Interviewer: The target is a TfoX N-terminal domain-containing protein from Planctomycetia, possibly just one domain of it.

Target sequence: MKGAEMAADRFEQQILDRLSGLGEVTARPLFGGHGLYWRDTIFAIAYGGRLYLKVDEGSKGDYLARGMGPFRPNERQTLKSYYEVPLQVLADPEALLSWAKETIRAGQSSSRPG

Starting antibody Fv, with heavy (HC) and light (LC) chains each numbered sequentially: VH: EVQLQQSGPDLVKPGASVKISCKTSGYTFKSDQMHWVKQSHGKSLEWIGGIDFEFDFASYNQKFKDKATMTVDKSSSTGYMELRSLTSEDSAVYYCTRDDFGKWSLSAFDYWGQGTLVTVSS VL: DIQMTQTTSSLSASLGDRVTITCSASQGIGPAVNWYQQKPDGTVKLLIYYTSNLYSGVPSRFSGSGSGTDYSLTISNLEPEDIATYYCQQYYSVPFTFGGGTKLEIK

Predicted complex (target, then binder):
Amino acid sequence: MKGAEMAADRFEQQILDRLSGLGEVTARPLFGGHGLYWRDTIFAIAYGGRLYLKVDEGSKGDYLARGMGPFRPNERQTLKSYYEVPLQVLADPEALLSWAKETIRAGQSSSRPG
Amino acid sequence: EVQLQQSGPDLVKPGASVKISCKTSGYTFKSDQMHWVKQSHGKSLEWIGGIDFEFDFASYNQKFKDKATMTVDKSSSTGYMELRSLTSEDSAVYYCTRDDFGKWSLSAFDYWGQGTLVTVSS
Amino acid sequence: DIQMTQTTSSLSASLGDRVTITCSASQGIGPAVNWYQQKPDGTVKLLIYYTSNLYSGVPSRFSGSGSGTDYSLTISNLEPEDIATYYCQQYYSVPFTFGGGTKLEIK
């Protein structure tokens, strides 16, 4: 794994390691962060020491209820399909994996090519 | 063959804006990125920023965040960079370039446009 | 920002020579270094990626090496078409940055 290139931050590397336990996870660079894919389907963005999971209309509320917001890569853009994972979840390996599995499971029912 | 074809040179007045196009051919957009690079007076290269075609997500060098706006039109396989509030310091050659190394978890600029000369004169 | 320094801005060499161009990073960047060639007409090409990997179609007389903060591009058996300016580039962190370039001339 390209840990040195994927993580300038040791914390991000630990998160990617925990998410690799899903099996069939690949990563690609996103300007100092990484897009995370399960079987070539995007499910997460790791950027700036934070993790954002793909949401849909059914799951977005869980994030909003915990005070989480969408990924803003810069002042002019918001990626409304990706919401920040709460610190309590991020710090708990079992919770983190559970949230990622749910995101992947939900995405399977609605995933589409490009 | 992959090609990046940039719009022609522009002579513009201070305070104006210019929009440079970069049309790609020989490749279908996927998870690759387009980057923009400035070269003043045949000198060093400066990274302006990059835009990811899958996420339509742009990352800007802080030096250029109030100067440049990058966009993409996936239907025409064309990227754009608009430079606003032009001054003589913006006179340079501007390159677009492709990064399709993400599939190997790497980054590199493997194809470059021919460059677009922007000249700002009173 | 990570500064990439090419201390030699201009270099003269003879055909057939072995030439080494160096590049130093202001902090450790691992193998996240690429090398580009810019011809006098402005054409830019990728030569080396990931410190030492030769890009497809690039002559084998080009090679790259280095680690930590110190990297180099070597051209063995210099040929006339190698007249160009050579740039290193880091992609370890944004903003991505280039060295100042080393202009190679044939004497």

Designer: All structures and effects described here are a model's predictions, unverified by measurement.

Interviewer: Will the target be bound less tightly after HC H35->F and HC F57->Y?

Designer: Yes, far less tightly, the model predicts. Originally HC H35 rests against target F31, and HC F57 sits among target L30, F31, Y47, F71, P73 and L79. The mutant has no reliable pose, so it is dropped. A hydroxyl may suit that greasy pocket poorly, but either replacement could be responsible.

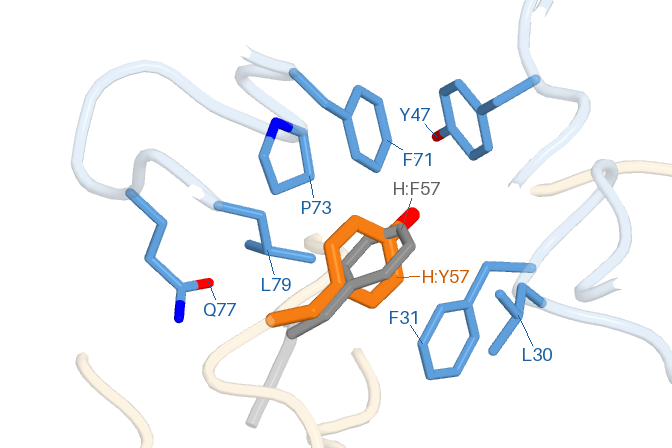
HC F57->Y is overlaid on the earlier pose near target L30, F31, Y47 and F71, with the old side chain gray, the new one orange and the target blue. Throughout, dashed lines are the polar contacts of just the one model drawn; the text follows the consensus of the predictions, so the two can differ.

Interviewer: Suppose HC W104->N and HC L106->R were introduced. What would happen to binding?

Designer: Probably little change at all. In the third HC loop, W104 only grazes target K2 and asparagine makes no lasting contact, while position 106 brushes target P29 either way. Little seems at stake, and the baseline stays.

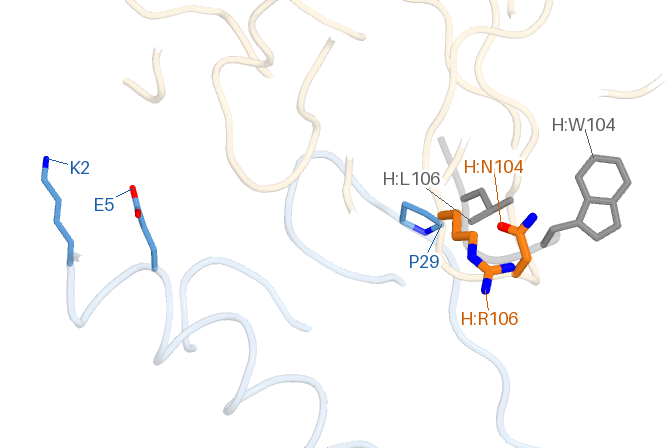
HC W104->N and L106->R are shown with target K2, E5 and P29.

Interviewer: What's the effect of HC F57->M with LC T51->A?

Designer: Positive, by prediction, and this becomes the baseline. HC M57 touches the same pocket residues as phenylalanine, and its flexible chain may fit them more comfortably. HC F55 gains target G35 and Y37 but loses L79, and HC S31 and Q33 lose hydrogen bonds. LC position 51 has no stable contact in either form, though its share cannot be separated.

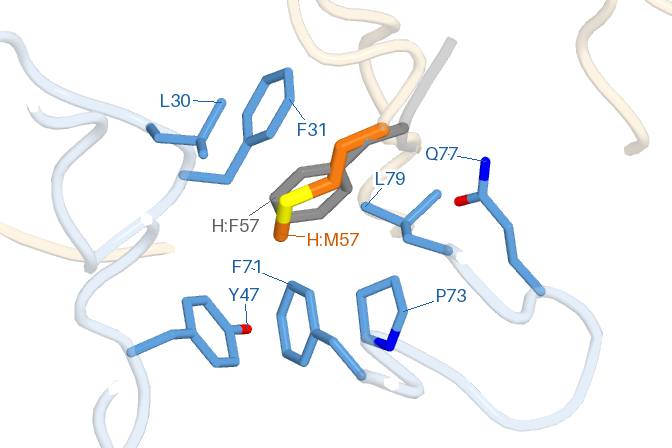
HC F57->M is shown among target L30, F31, Y47, F71, P73 and L79.

Interviewer: Do HC M57->F and HC A58->L disrupt association with the target?

Designer: Yes, association is predicted to suffer. The restored ring misses target L79. The backbone at HC 58 keeps its hydrogen bond to target Q77 but loses the one to N74, and HC D52 loses its salt bridge to target R28. We keep the baseline.

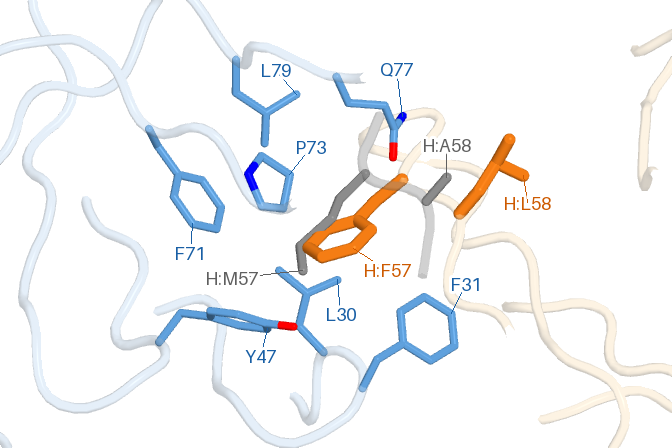
HC M57->F and A58->L are shown with target F31, Y47, Q77 and L79.

Interviewer: Will binding be looser if HC M57->F comes with HC L106->V instead?

Designer: Yes, it is expected to be looser. This time the ring misses target Y47, while HC V106 gives up leucine's contact with target G3. Two setbacks sharing phenylalanine suggest that the pocket prefers methionine, which stays.

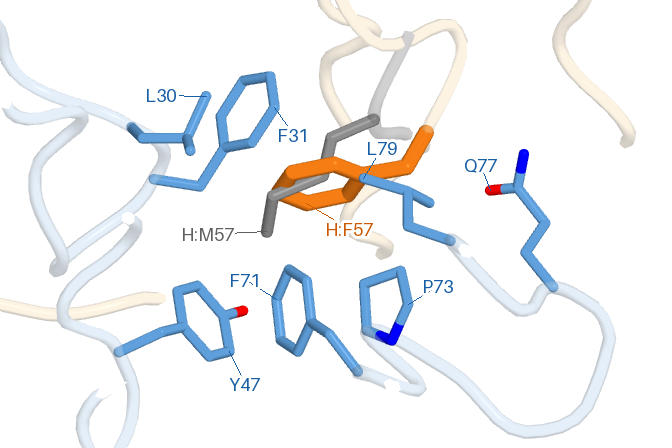
HC M57->F is shown with target L30, F31, Y47 and F71.

Interviewer: What would happen with HC F55->L and HC S59->F?

Designer: Likely very little. HC L55 keeps target L30, I42 and Y82 and adds L79, but lets go of R28, G35, Y37 and I45. HC F59 still meets target F31 and also reaches Y47, while the salt bridges from HC D52 and E54 to target R28 disappear. Gains and losses may cancel, and neither replacement is kept.

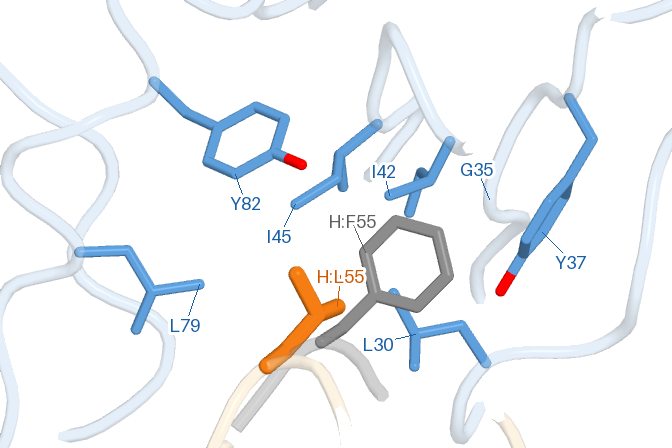
HC F55->L is shown with target L30, Y37, I42, I45 and Y82.

Interviewer: What's the effect of HC H35->N, LC Y50->F and LC Y92->F?

Designer: Negative, in the model. The smaller HC N35 hardly reaches target F31. Without their hydroxyls, LC positions 50 and 92 lose hold of target G3 and A7, respectively. Any of these losses could matter, so the baseline stands.

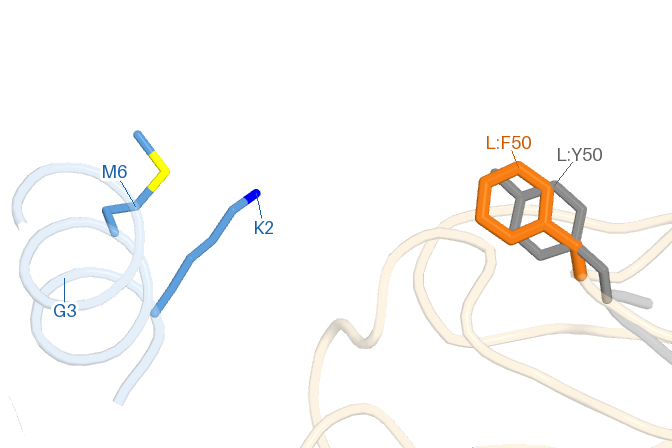
LC Y50->F is shown with target K2, G3 and M6.

Interviewer: Do HC D56->V and HC S59->V disrupt association?

Designer: Yes, they are predicted to, and both are discarded. HC 56 still bonds to target Q77 through its backbone, and HC 59 still touches target F31, so their own contacts don't explain it. Branched valines might distort this second HC loop, since neighbouring E54 and F55 lose some packing.

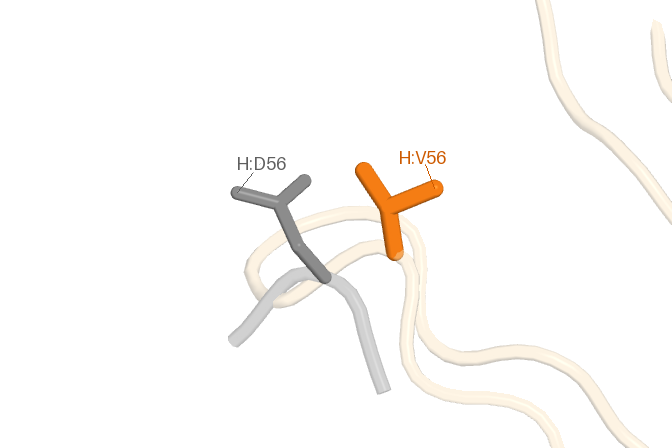
HC D56->V is shown, with no target residue near enough to draw.

Interviewer: Will the target be held less tightly after HC Q33->W and HC S59->V?

Designer: Yes, much less tightly by prediction, with no dependable pose. Both original residues flank target F31. Valine also appeared in the previous, milder setback, so I suspect the bulky tryptophan adds crowding. The baseline is unchanged.

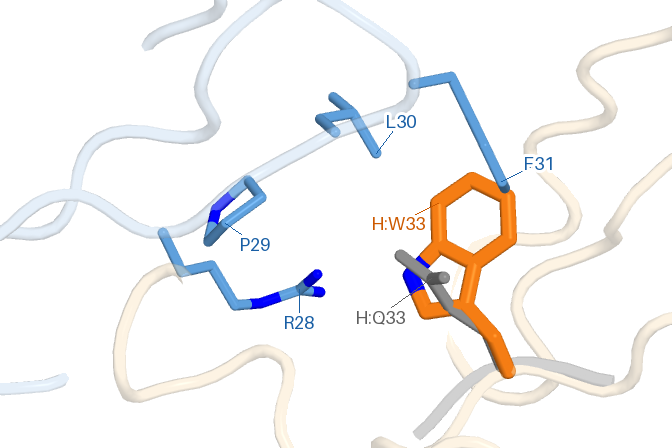
HC Q33->W is overlaid on the earlier pose beside target R28, P29, L30 and F31.

Interviewer: Suppose we introduce HC M57->K, HC W104->Y and LC Y91->F. What happens?

Designer: Binding would probably weaken sharply, and the model cannot place this mutant with confidence. HC W104 and LC Y91 only skim target K2 and G3, whereas HC M57 fills the hydrophobic pocket. Burying lysine's charge there is the likeliest problem. None is retained.

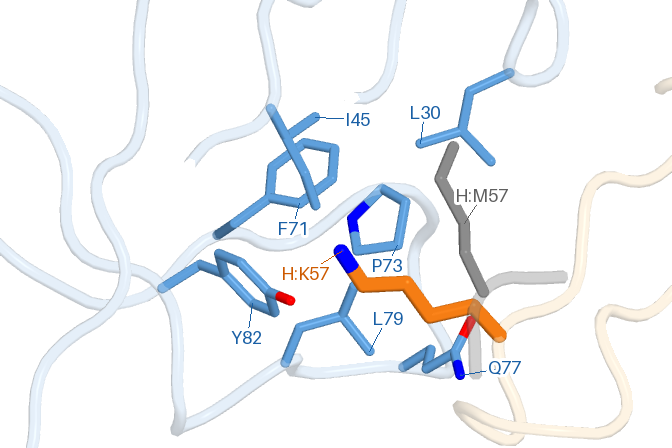
HC M57->K is overlaid on the earlier pose among target L30, I45, F71, P73 and L79.

Interviewer: And the effect of HC D52->E with HC L106->F?

Designer: Negative, and strongly so in the prediction, which yields no trustworthy pose. HC D52 pairs with target R28 while lying against L30 and F31, and HC L106 touches target G3. Glutamate keeps the charge but carries it farther out, perhaps awkwardly. The baseline remains.

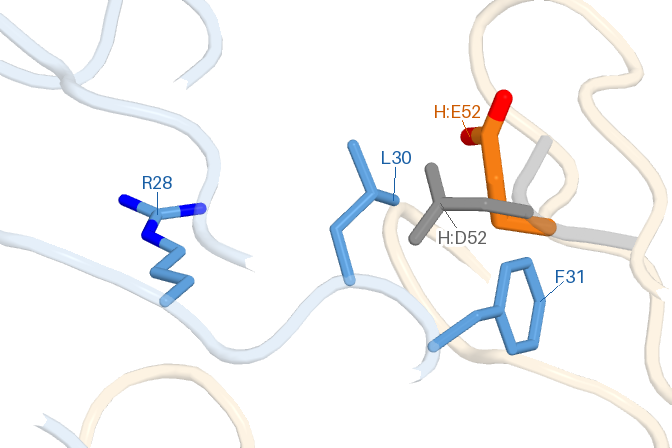
HC D52->E is shown with target R28, L30 and F31.

Interviewer: Does HC D52->E disrupt association when paired with HC G50->S?

Designer: Yes, severely, the model suggests, again without a settled pose. HC G50 lies just within reach of target F31, so serine might intrude. Still, glutamate is common to both mutants and is the stronger suspect. This pair is dropped too.

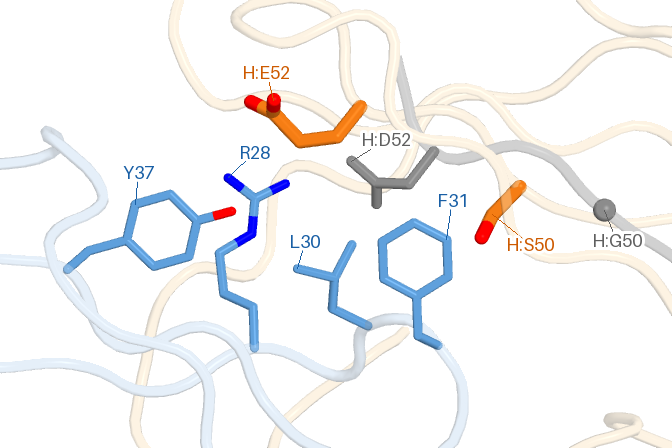
HC D52->E and G50->S are shown with target R28, L30, F31 and Y37.

Interviewer: Will the target be bound less tightly after HC F55->L and HC W104->V?

Designer: No, more tightly, according to the model, making this the baseline. HC L55 keeps only target L30, I42 and Y82, and HC V104 loses tryptophan's glancing touch on target K2. HC Q33 regains a hydrogen bond to the target P29 backbone, but both salt bridges to target R28 go. These contacts don't readily explain the gain, though they suggest those bridges are dispensable.

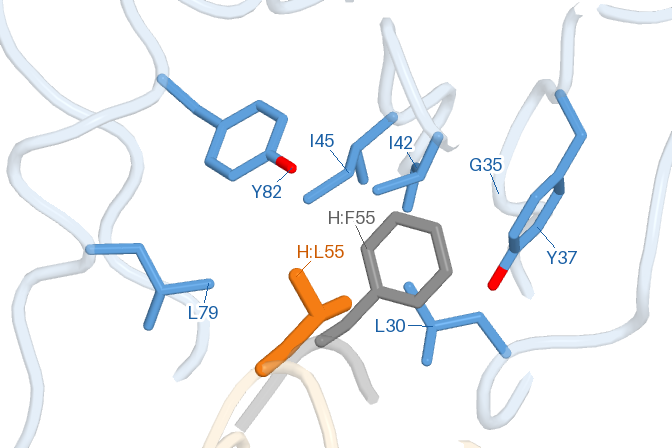
HC F55->L is shown with target L30, Y37, I42 and Y82.

Interviewer: What would HC S31->K, D52->F and S105->R do to binding?

Designer: It would probably weaken. HC K31 reaches the target where serine did not, forming a salt bridge with D40 but approaching the like-charged R28. HC F52 keeps target L30 and F31. HC R105 touches target M6, giving up serine's contact with E5 and hydrogen bond to the A27 backbone. Repulsion and that lost bond may outweigh the new bridge, so the baseline holds.

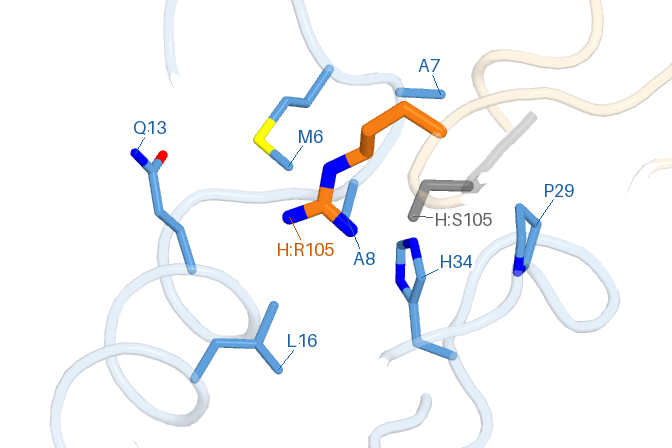
HC S105->R is shown near target M6, A7, A8 and P29, with the old binder overlaid on the new pose.

Interviewer: What do HC Q33->F and HC A58->S do?

Designer: Harm, and a great deal of it in the model, which finds no convincing pose. HC Q33 touches target F31 and hydrogen-bonds to the P29 backbone, a bond phenylalanine's ring cannot make. HC A58 holds target N74 and Q77 through its backbone, which serine could also do, so position 33 looks more suspect. Neither is kept.

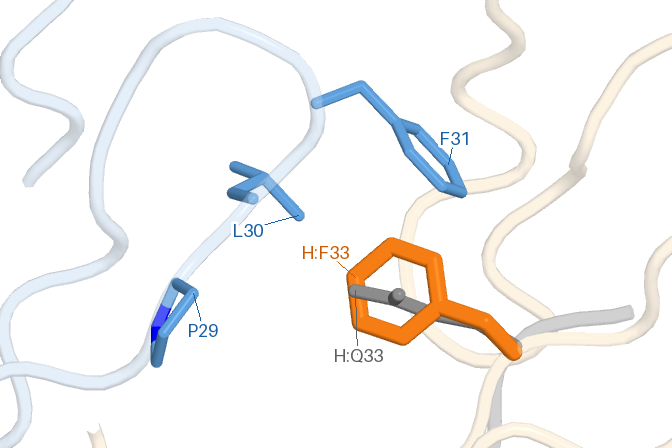
HC Q33->F is shown with target P29, L30 and F31.

Interviewer: Do HC Q33->L and HC E54->V disrupt association?

Designer: Yes, a large disruption is predicted. HC L33 still touches target F31 but cannot bond to P29, and HC S105 loses its bond to target A27. HC 54, already marginal, goes from brushing target Y37 and I42 to I42 alone. Every mutant replacing HC Q33 fares badly, hinting that its slim, polar side chain matters. The baseline stays.

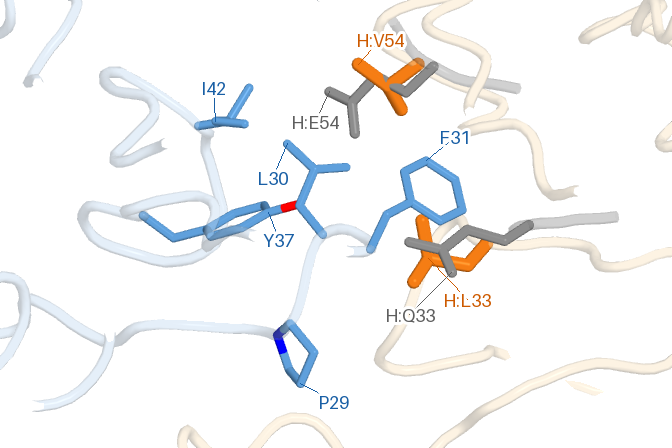
HC Q33->L and E54->V are shown with target P29, F31, Y37 and I42.

Interviewer: Will the target be bound less tightly after HC D52->F, HC A58->L and LC A32->E?

Designer: No, tighter binding is predicted, and all three are kept. LC E32 forms a salt bridge with target R10, where alanine had no stable contact. HC F52 lies against target L30 and F31, plausibly suiting them better than an aspartate no longer paired with R28. HC L58 preserves the backbone bonds to target N74 and Q77, and LC Y50 gains a bond to the target E5 backbone. Both HC replacements appeared in weaker mutants, so context seems to matter, and none earns sole credit.

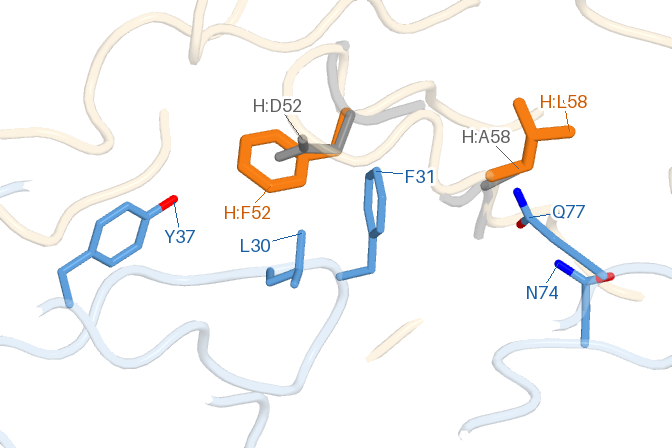
HC A58->L and D52->F are shown with target L30, F31, Y37, N74 and Q77.

Interviewer: Which design is best overall?

Designer: That one, with a confidently modelled interface and far better predicted binding than the start. It carries HC D52->F, F55->L, F57->M, A58->L and W104->V, plus LC A32->E and T51->A.

Its sequence is: VH: EVQLQQSGPDLVKPGASVKISCKTSGYTFKSDQMHWVKQSHGKSLEWIGGIFFELDMLSYNQKFKDKATMTVDKSSSTGYMELRSLTSEDSAVYYCTRDDFGKVSLSAFDYWGQGTLVTVSS VL: DIQMTQTTSSLSASLGDRVTITCSASQGIGPEVNWYQQKPDGTVKLLIYYASNLYSGVPSRFSGSGSGTDYSLTISNLEPEDIATYYCQQYYSVPFTFGGGTKLEIK

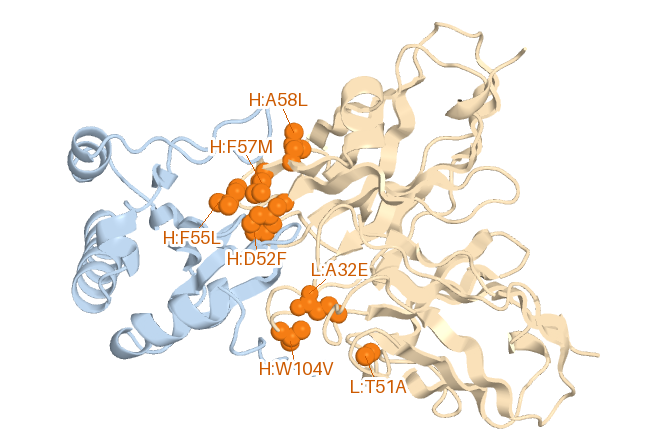
The final complex shows the target in pale blue, the binder in pale orange and the changed side chains as orange spheres.

Interviewer: So what does this target want from a binder?

Designer: The predictions favor a close fit around target F31, supplied by HC Q33, H35, F52, M57 and S59 with LC V94 and F96. The second HC loop carries much of the interface. It does best with flexible, hydrophobic methionine at 57, accepts phenylalanine at 52 and leucine at 55 against target I42, I45 and Y82, and offers backbone hydrogen bonds at 56 and 58 to the target's N74 and Q77 loop.

Around that core, the favored design has small, polar HC S105 bonding to target A27, acidic LC E32 facing target R10, and HC framework K65 and D66 pairing with target E75 and R76. Salt bridges to target R28 appear optional.

The predictions argue against hydrophobic replacements for HC Q33, glutamate at HC 52, charge or aromatic rings at HC 57, and a positive charge near target R28. Since replacements always come in groups here, each preference remains an inference.